# Substitutions in a minibinder against a DUF4440 protein

The binder covers a surface of strands and adjoining loops, where aromatic and aliphatic side chains lie among polar and charged ones. This surface belongs to a DUF4440 domain-containing protein from Alphaproteobacteria. The binder, 63 residues long, meets it mainly with its second and third helices.

Target sequence: MNNHDAKELLRVYEQYMACFLANDMDGINSLVTFPITYIADGQAKQLYSFPITPKEMMESKAWDTTIDVQTHVHGVNSSKGHIVSSGTRIRKDQSIIEKYTAFYAFTKTNNCWKMFAISDVILDLQVS

Starting binder: MEELKKEIQELIEELKKLDNVWPNVIDLMESYEDISKEEDISEMYLEAVIRFLKAAKKVAEEQ

Predicted starting complex, target first:
């Protein structure tokens, strides 16, 4: 694994997450190649808009922010890279909505990393 | 580990026989073949690839 390419890809993923946390859809869309391939619940879709939006998450789940984000780059070269990342979604009162793990695939074209596929892998809901 | 890699390779071979596989799925299969040569690969990553390819295969078979 090339450390330079891994650091560069991680930086792009962190930019994506920062945009998500800030409800910045223009920022998210600038980091994506459309159509994006989205896998959820054993179903695959090709979409011309980003499938997981902060607005919908706030409205449907009372989502406030995501904490305890753990990100792992799984293989990267000069043009391709995969990421598995997890986090804990919380409400404004800090109660836990869910824990998630997601898979992301990126391609670097014209010296620019962009996401072309995303999958929710594991959803773990904890209530205490 | 080797069982998960075998399952992925079988899925890739099946997908190569189907028509109308999305370009993004082809790109992911090519990426996996390059990445899977790396020594530091987790079972979580392999499971994610399997779930992705199974869902993609289902779509290609329905077209």

All structures and binding outcomes here are computational predictions, and none has been measured. Each round alters the template, meaning the best binder so far, and is judged against it.

## Round 1: Asn24 to His

What does Asn24 to His do to the interaction with the target? It is predicted to loosen it. On helix 2, asparagine hydrogen-bonds to target Thr37 and to the backbone of target Pro35 and Phe116. Histidine keeps the Thr37 bond but loses those to the backbone, probably because its ring cannot reproduce the amide's geometry. Asn24 stays.

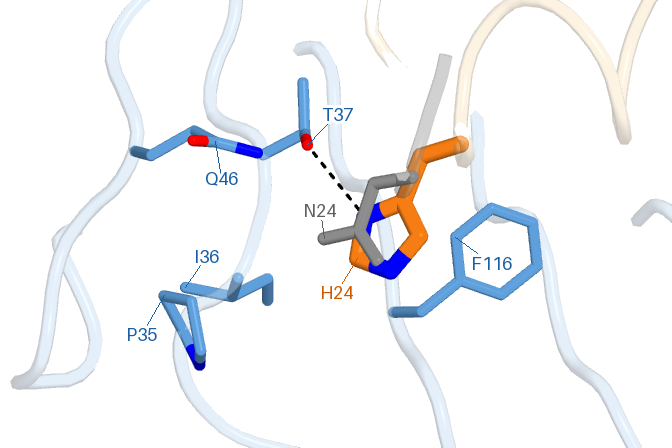
Asn24 to His, with the old side chain gray, the new one orange, and target residues including Pro35, Thr37 and Phe116 blue. Each close-up shows one of several predicted models, with close polar atoms joined by dashes; only those that persist from model to model count as bonds in the text.

## Round 2: Arg51 to Tyr

Is the Arg51 to Tyr variant worth pursuing? Yes, it is predicted to bind better. Arginine, on helix 3, touches only target Val121. Tyrosine also lies against target Ile39, Gly42, Asp120 and Ile122, and hydrogen-bonds to Asp120 and the backbone of Asp41 and Gly42. A ring tipped with a hydroxyl seems to suit this partly nonpolar, partly polar site. Tyr51 enters the template.

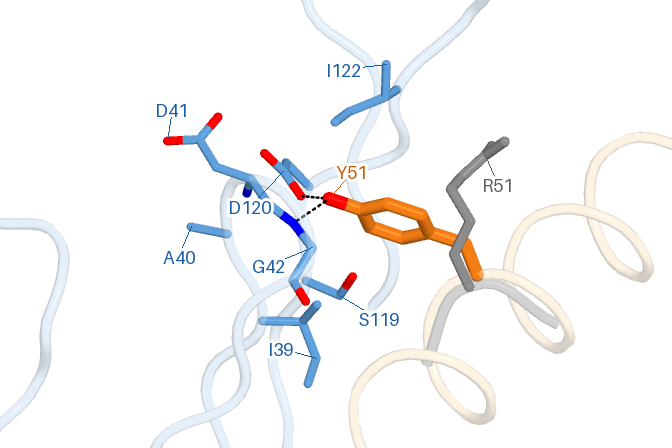
Arg51 to Tyr, beside target Ile39, Asp41, Gly42, Asp120 and Ile122.

## Round 3: Trp22 to Asp

Does Trp22 to Asp weaken binding? Yes, in the model it does. This loop tryptophan spreads across target Thr37, Ala44, Lys45 and Gln46. Aspartate gains hydrogen bonds to Thr37 and Gln46 but no longer reaches Ala44 or Lys45. The new bonds apparently cannot repay the loss of broad packing, and Trp22 remains.

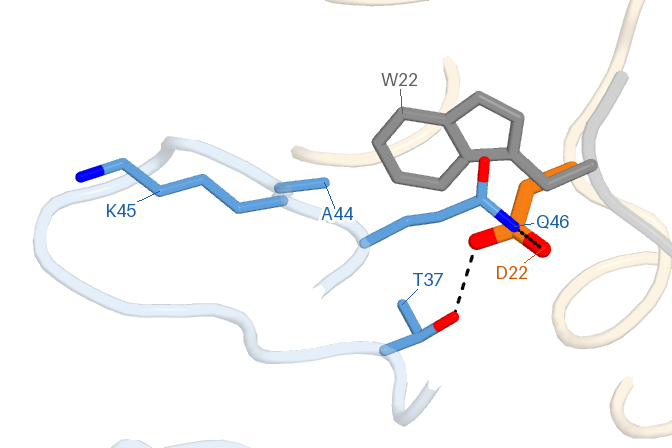
Trp22 to Asp, with target Thr37, Ala44, Lys45 and Gln46.

## Round 4: Ser31 to Met

How does Ser31 to Met stack up against the template? Its predicted binding falls far behind. Serine, on helix 2, touches target Lys80 and His82, and methionine adds Gly75 and Val76. Meanwhile binder Met44 trades target Leu123 for Val84. These contacts do not explain so large a drop. The template keeps serine.

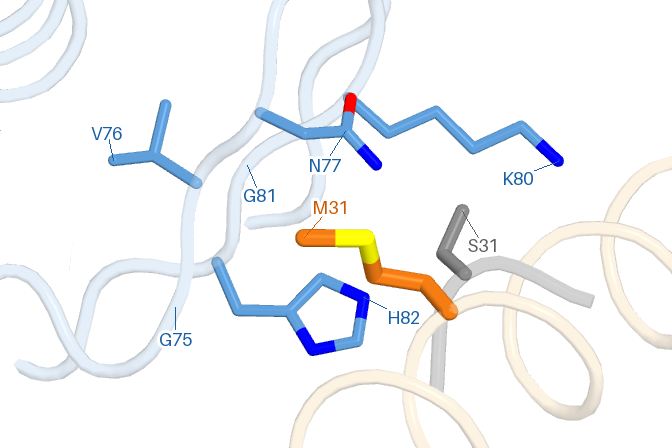
Ser31 to Met, near target Gly75, Val76, Lys80 and His82.

## Round 5: Tyr45 to Asp

Does Tyr45 to Asp improve complementarity at the interface? No, computed binding worsens sharply. From helix 3, tyrosine rests against target His74, His82, Val84 and Phe103 and hydrogen-bonds to His82. Aspartate bonds to His74 but loses His82 and Phe103. Removing the ring probably leaves a gap, with a charge beside nonpolar surface. Tyr45 is retained.

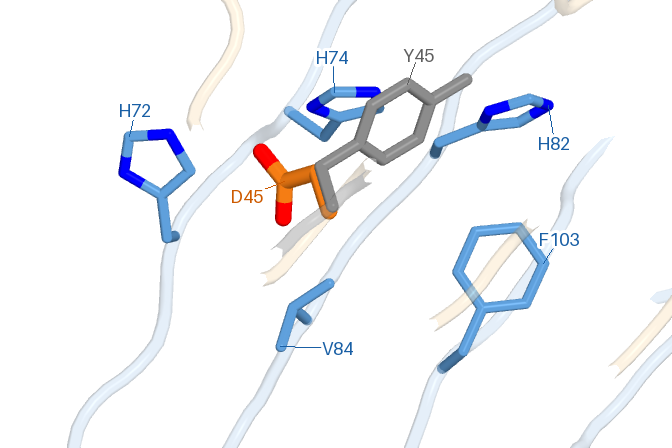
Tyr45 to Asp, among target His74, His82, Val84 and Phe103.

## Round 6: Asp27 to Ser

What does Asp27 to Ser do to the interaction? The modelled interaction loosens. Both side chains touch target Phe116 from helix 2, so the contacts leave the result unexplained. Losing a negative charge near target Lys80 is one possible cause. Asp27 stays.

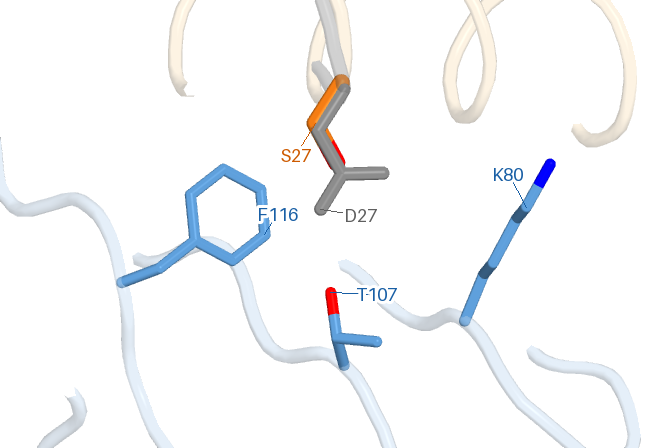
Asp27 to Ser, with target Lys80, Thr107 and Phe116.

## Round 7: Val49 to Phe

Is Val49 to Phe worth pursuing? Not for binding, which is predicted to be about the same. Either residue meets target Phe103 from helix 3, so the larger ring finds no new partner. Elsewhere, gains such as a hydrogen bond from binder Glu38 to target His74 may offset scattered losses in packing. The template is unchanged.

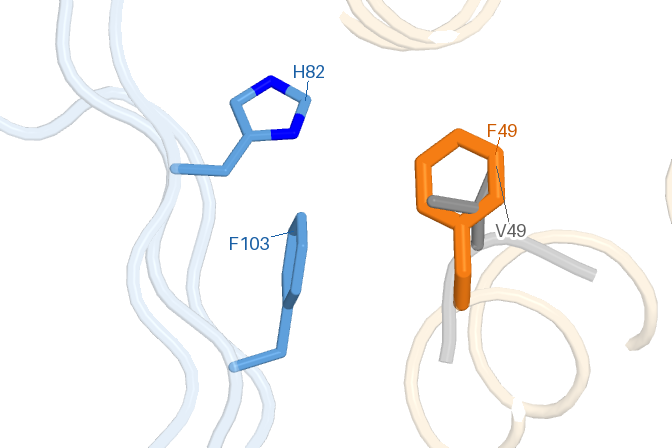
Val49 to Phe, beside target His82 and Phe103.

## Round 8: Tyr45 to Thr

Does Tyr45 to Thr weaken binding? Yes, the predicted loss is large. Threonine still reaches target His74 and Val84 but, like aspartate, gives up Phe103 and His82. Since a neutral replacement also fares badly, the missing ring and its hydroxyl are a likelier common cause than charge. Tyr45 remains.

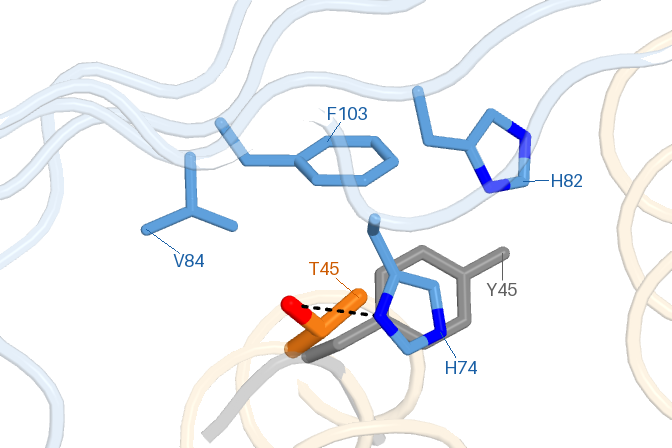
Tyr45 to Thr, with target His74, His82, Val84 and Phe103.

## Round 9: Ala48 to Val

How does Ala48 to Val compare with the template? It comes out behind on computed binding. Both residues sit on helix 3 against target Phe103 and Val121. The branched valine may crowd a space that fits a methyl group, although the contacts alone do not show this. Ala48 is kept.

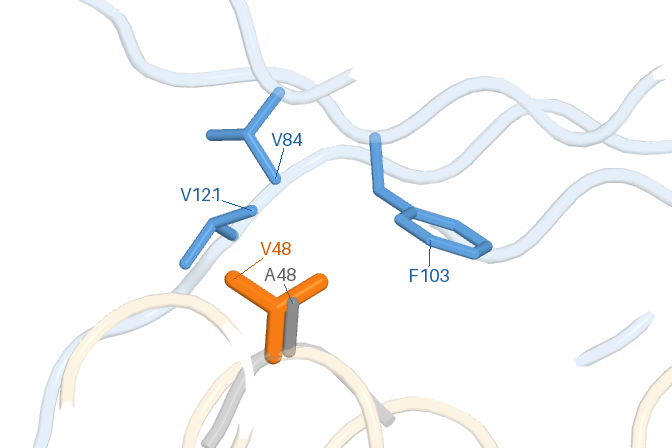
Ala48 to Val, near target Val84, Phe103 and Val121.

## Round 10: Leu28 to Ile and Met44 to Leu

Do Leu28 to Ile and Met44 to Leu improve complementarity? Yes, predicted binding improves. On helix 2, residue 28 shifts from target Phe103 to Ala105 and Phe116. On helix 3, residue 44 shifts from target Leu123 to Val84. Binder Ser42 gains a hydrogen bond to target His74, while binder Tyr51 loses its bond to target Asp41.

The reshaped hydrophobic side chains may fit the strands better, but neither substitution can be credited alone. Both enter the template.

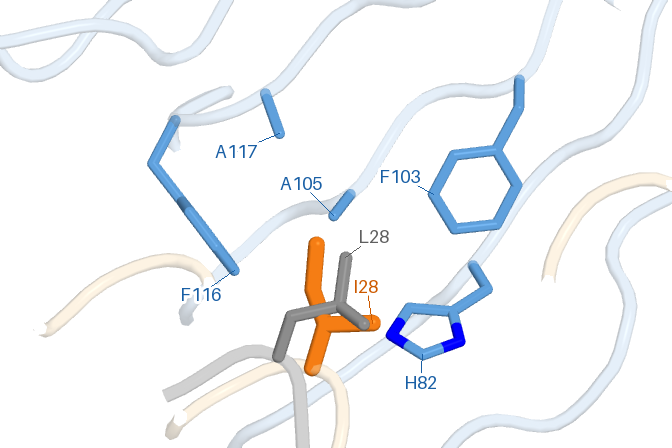
Leu28 to Ile, among target His82, Phe103, Ala105 and Phe116.

## Round 11: Ser31 to Met

What does Ser31 to Met do to the interaction on this template? It is predicted to tighten it. Serine here touches only target Lys80, whereas methionine also covers Gly75, Val76, Asn77 and His82. Binder Ile28 gains target His82, binder Glu30 forms a salt bridge with target Lys80, and binder Tyr51 recovers its bond to target Asp41.

This template differs from that of round 4 only at positions 28 and 44, which suggests that those substitutions let methionine settle favorably. Met31 is carried forward.

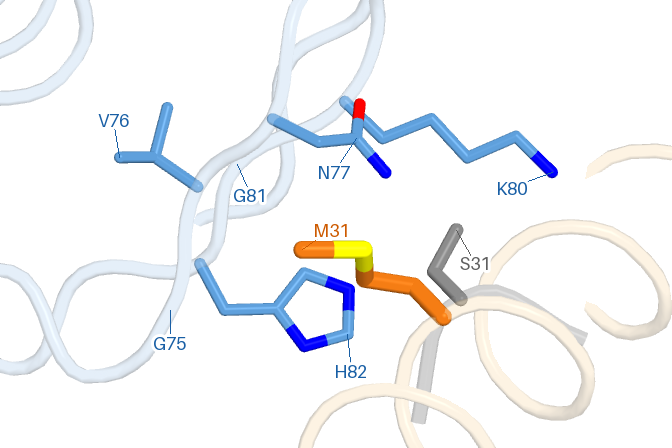
Ser31 to Met, with target Gly75, Val76, Asn77, Lys80 and His82.

## Round 12: Trp22 to Ile and Ser42 to Asp

Is a variant combining Trp22 to Ile with Ser42 to Asp worth pursuing? No, it is expected to bind worse. Both positions lie in binder loops. Isoleucine keeps only target Gln46 from tryptophan's footprint, and aspartate touches target His74 without serine's hydrogen bond. Either loss could be responsible, and neither substitution is kept.

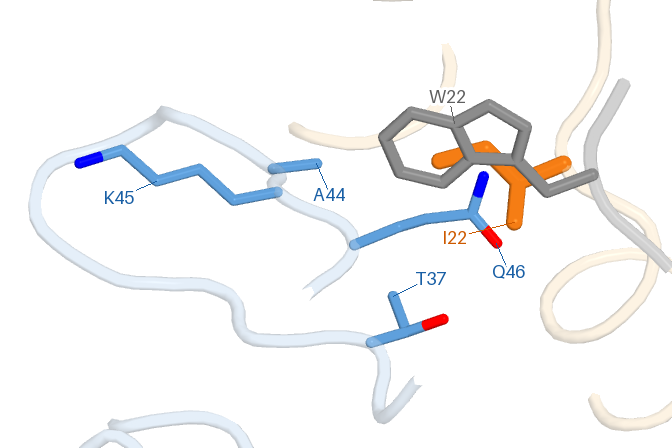
Trp22 to Ile, beside target Thr37, Ala44, Lys45 and Gln46.

## Round 13: Asp27 to Lys

Does Asp27 to Lys weaken binding? Yes, greatly, according to the prediction. In this template the aspartate forms a salt bridge with target Lys80. Lysine keeps the contact with target Phe116 but loses Lys80 entirely, and probably replaces attraction with repulsion. Asp27 stays.

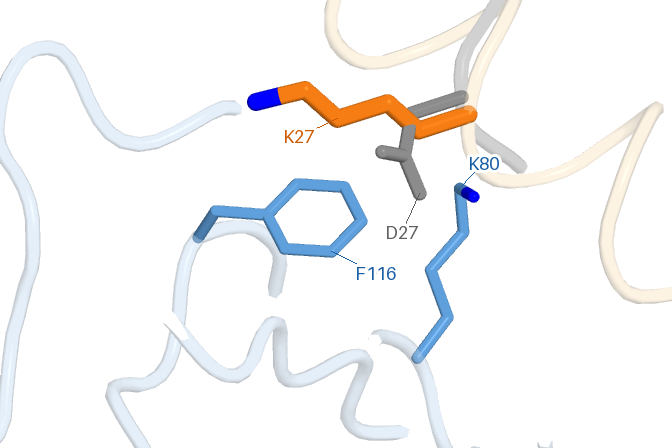
Asp27 to Lys, with target Lys80 and Phe116.

## Round 14: Ile35 to Trp and Glu47 to Leu

How do Ile35 to Trp and Glu47 to Leu together stack up against the template? They trail it in modelled binding. On helix 2, tryptophan keeps target Gly75 but exchanges His82 for Met1 and His74. On helix 3, leucine loses glutamate's contact with target Leu123 and finds no lasting replacement. The effects cannot be separated, and both substitutions are dropped.

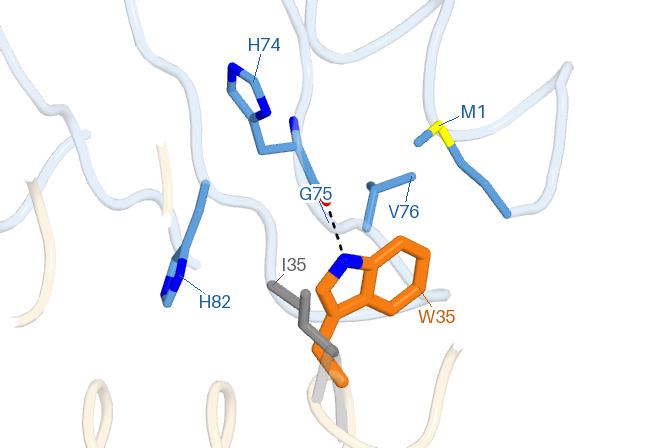
Ile35 to Trp, near target Met1, His74, Gly75 and His82.

## Round 15: Glu30 to Gln

Does Glu30 to Gln improve complementarity? No, predicted binding is essentially unchanged. Glutamate on helix 2 forms a salt bridge with target Lys80, which glutamine only grazes. That bridge seems dispensable, perhaps because binder Asp27 already pairs with the same lysine. The template retains Glu30.

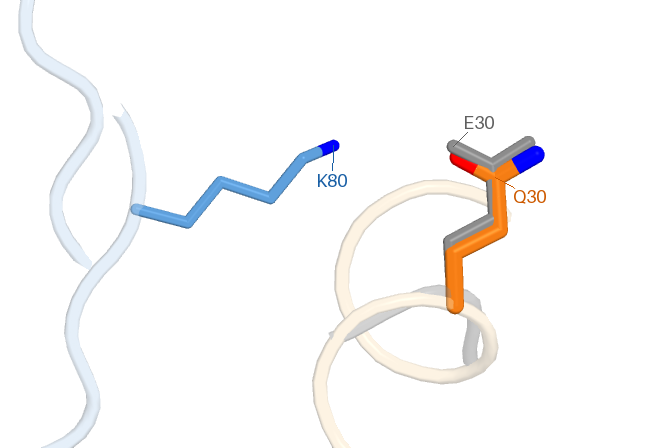
Glu30 to Gln, beside target Lys80.

## Round 16: Ile28 to Phe

What does Ile28 to Phe do to the interaction? It is computed to loosen it severely. Isoleucine nestles among target His82, Phe103, Ala105 and Phe116, and phenylalanine loses Ala105 and Phe116. Binder Asp27 and Glu30 also lose their salt bridges to target Lys80, although binder Asp34 gains one. The bulky ring probably displaces helix 2. Ile28 remains.

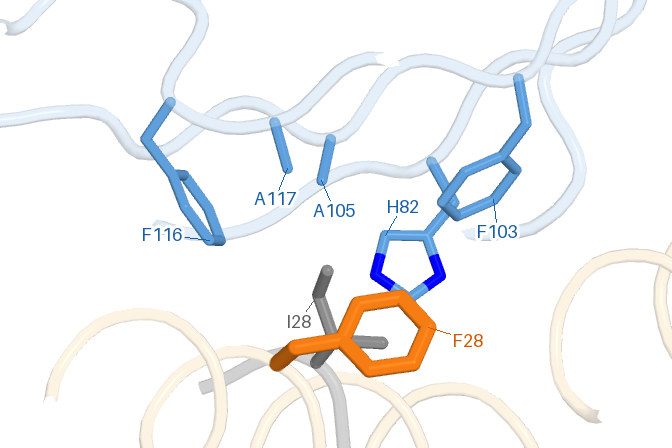
Ile28 to Phe, among target His82, Phe103, Ala105 and Phe116.

## The resulting binder

The best design is the template from round 11, carrying Leu28 to Ile, Ser31 to Met, Met44 to Leu and Arg51 to Tyr. It is predicted to bind far better than the starting binder, and its interface is modelled with confidence.

Final binder: MEELKKEIQELIEELKKLDNVWPNVIDIMEMYEDISKEEDISELYLEAVIYFLKAAKKVAEEQ

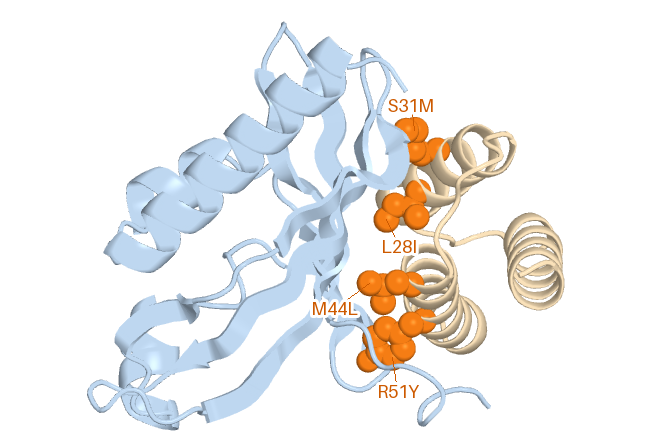
The whole final complex, with the target pale blue, the binder pale orange, and side chains that differ from the start as orange spheres.

## What this target wants

The predictions favor aromatic side chains where the binder can spread over the target. Binder Tyr45 covers target His82 and Phe103, and binder Tyr51 lies by target Ile39 and Asp120, each adding hydrogen bonding. Binder Trp22 spans target Thr37 and Ala44 through Gln46.

Against the nonpolar strand surface, they favor modest aliphatic residues on the binder: Ala48, and Ile28 together with Leu44. Met31 is favored only with that pair in place. Among polar binder positions, they favor an amide at 24 for the target's backbone and an acid at 27 near target Lys80. Glutamine at 30 and phenylalanine at 49 are tolerated without gain.

They disfavor short side chains at binder position 45, a positive charge at 27 and an aromatic ring at 28 most strongly. Valine at 48, histidine at 24, serine at 27 and aspartate at 22 are also best avoided.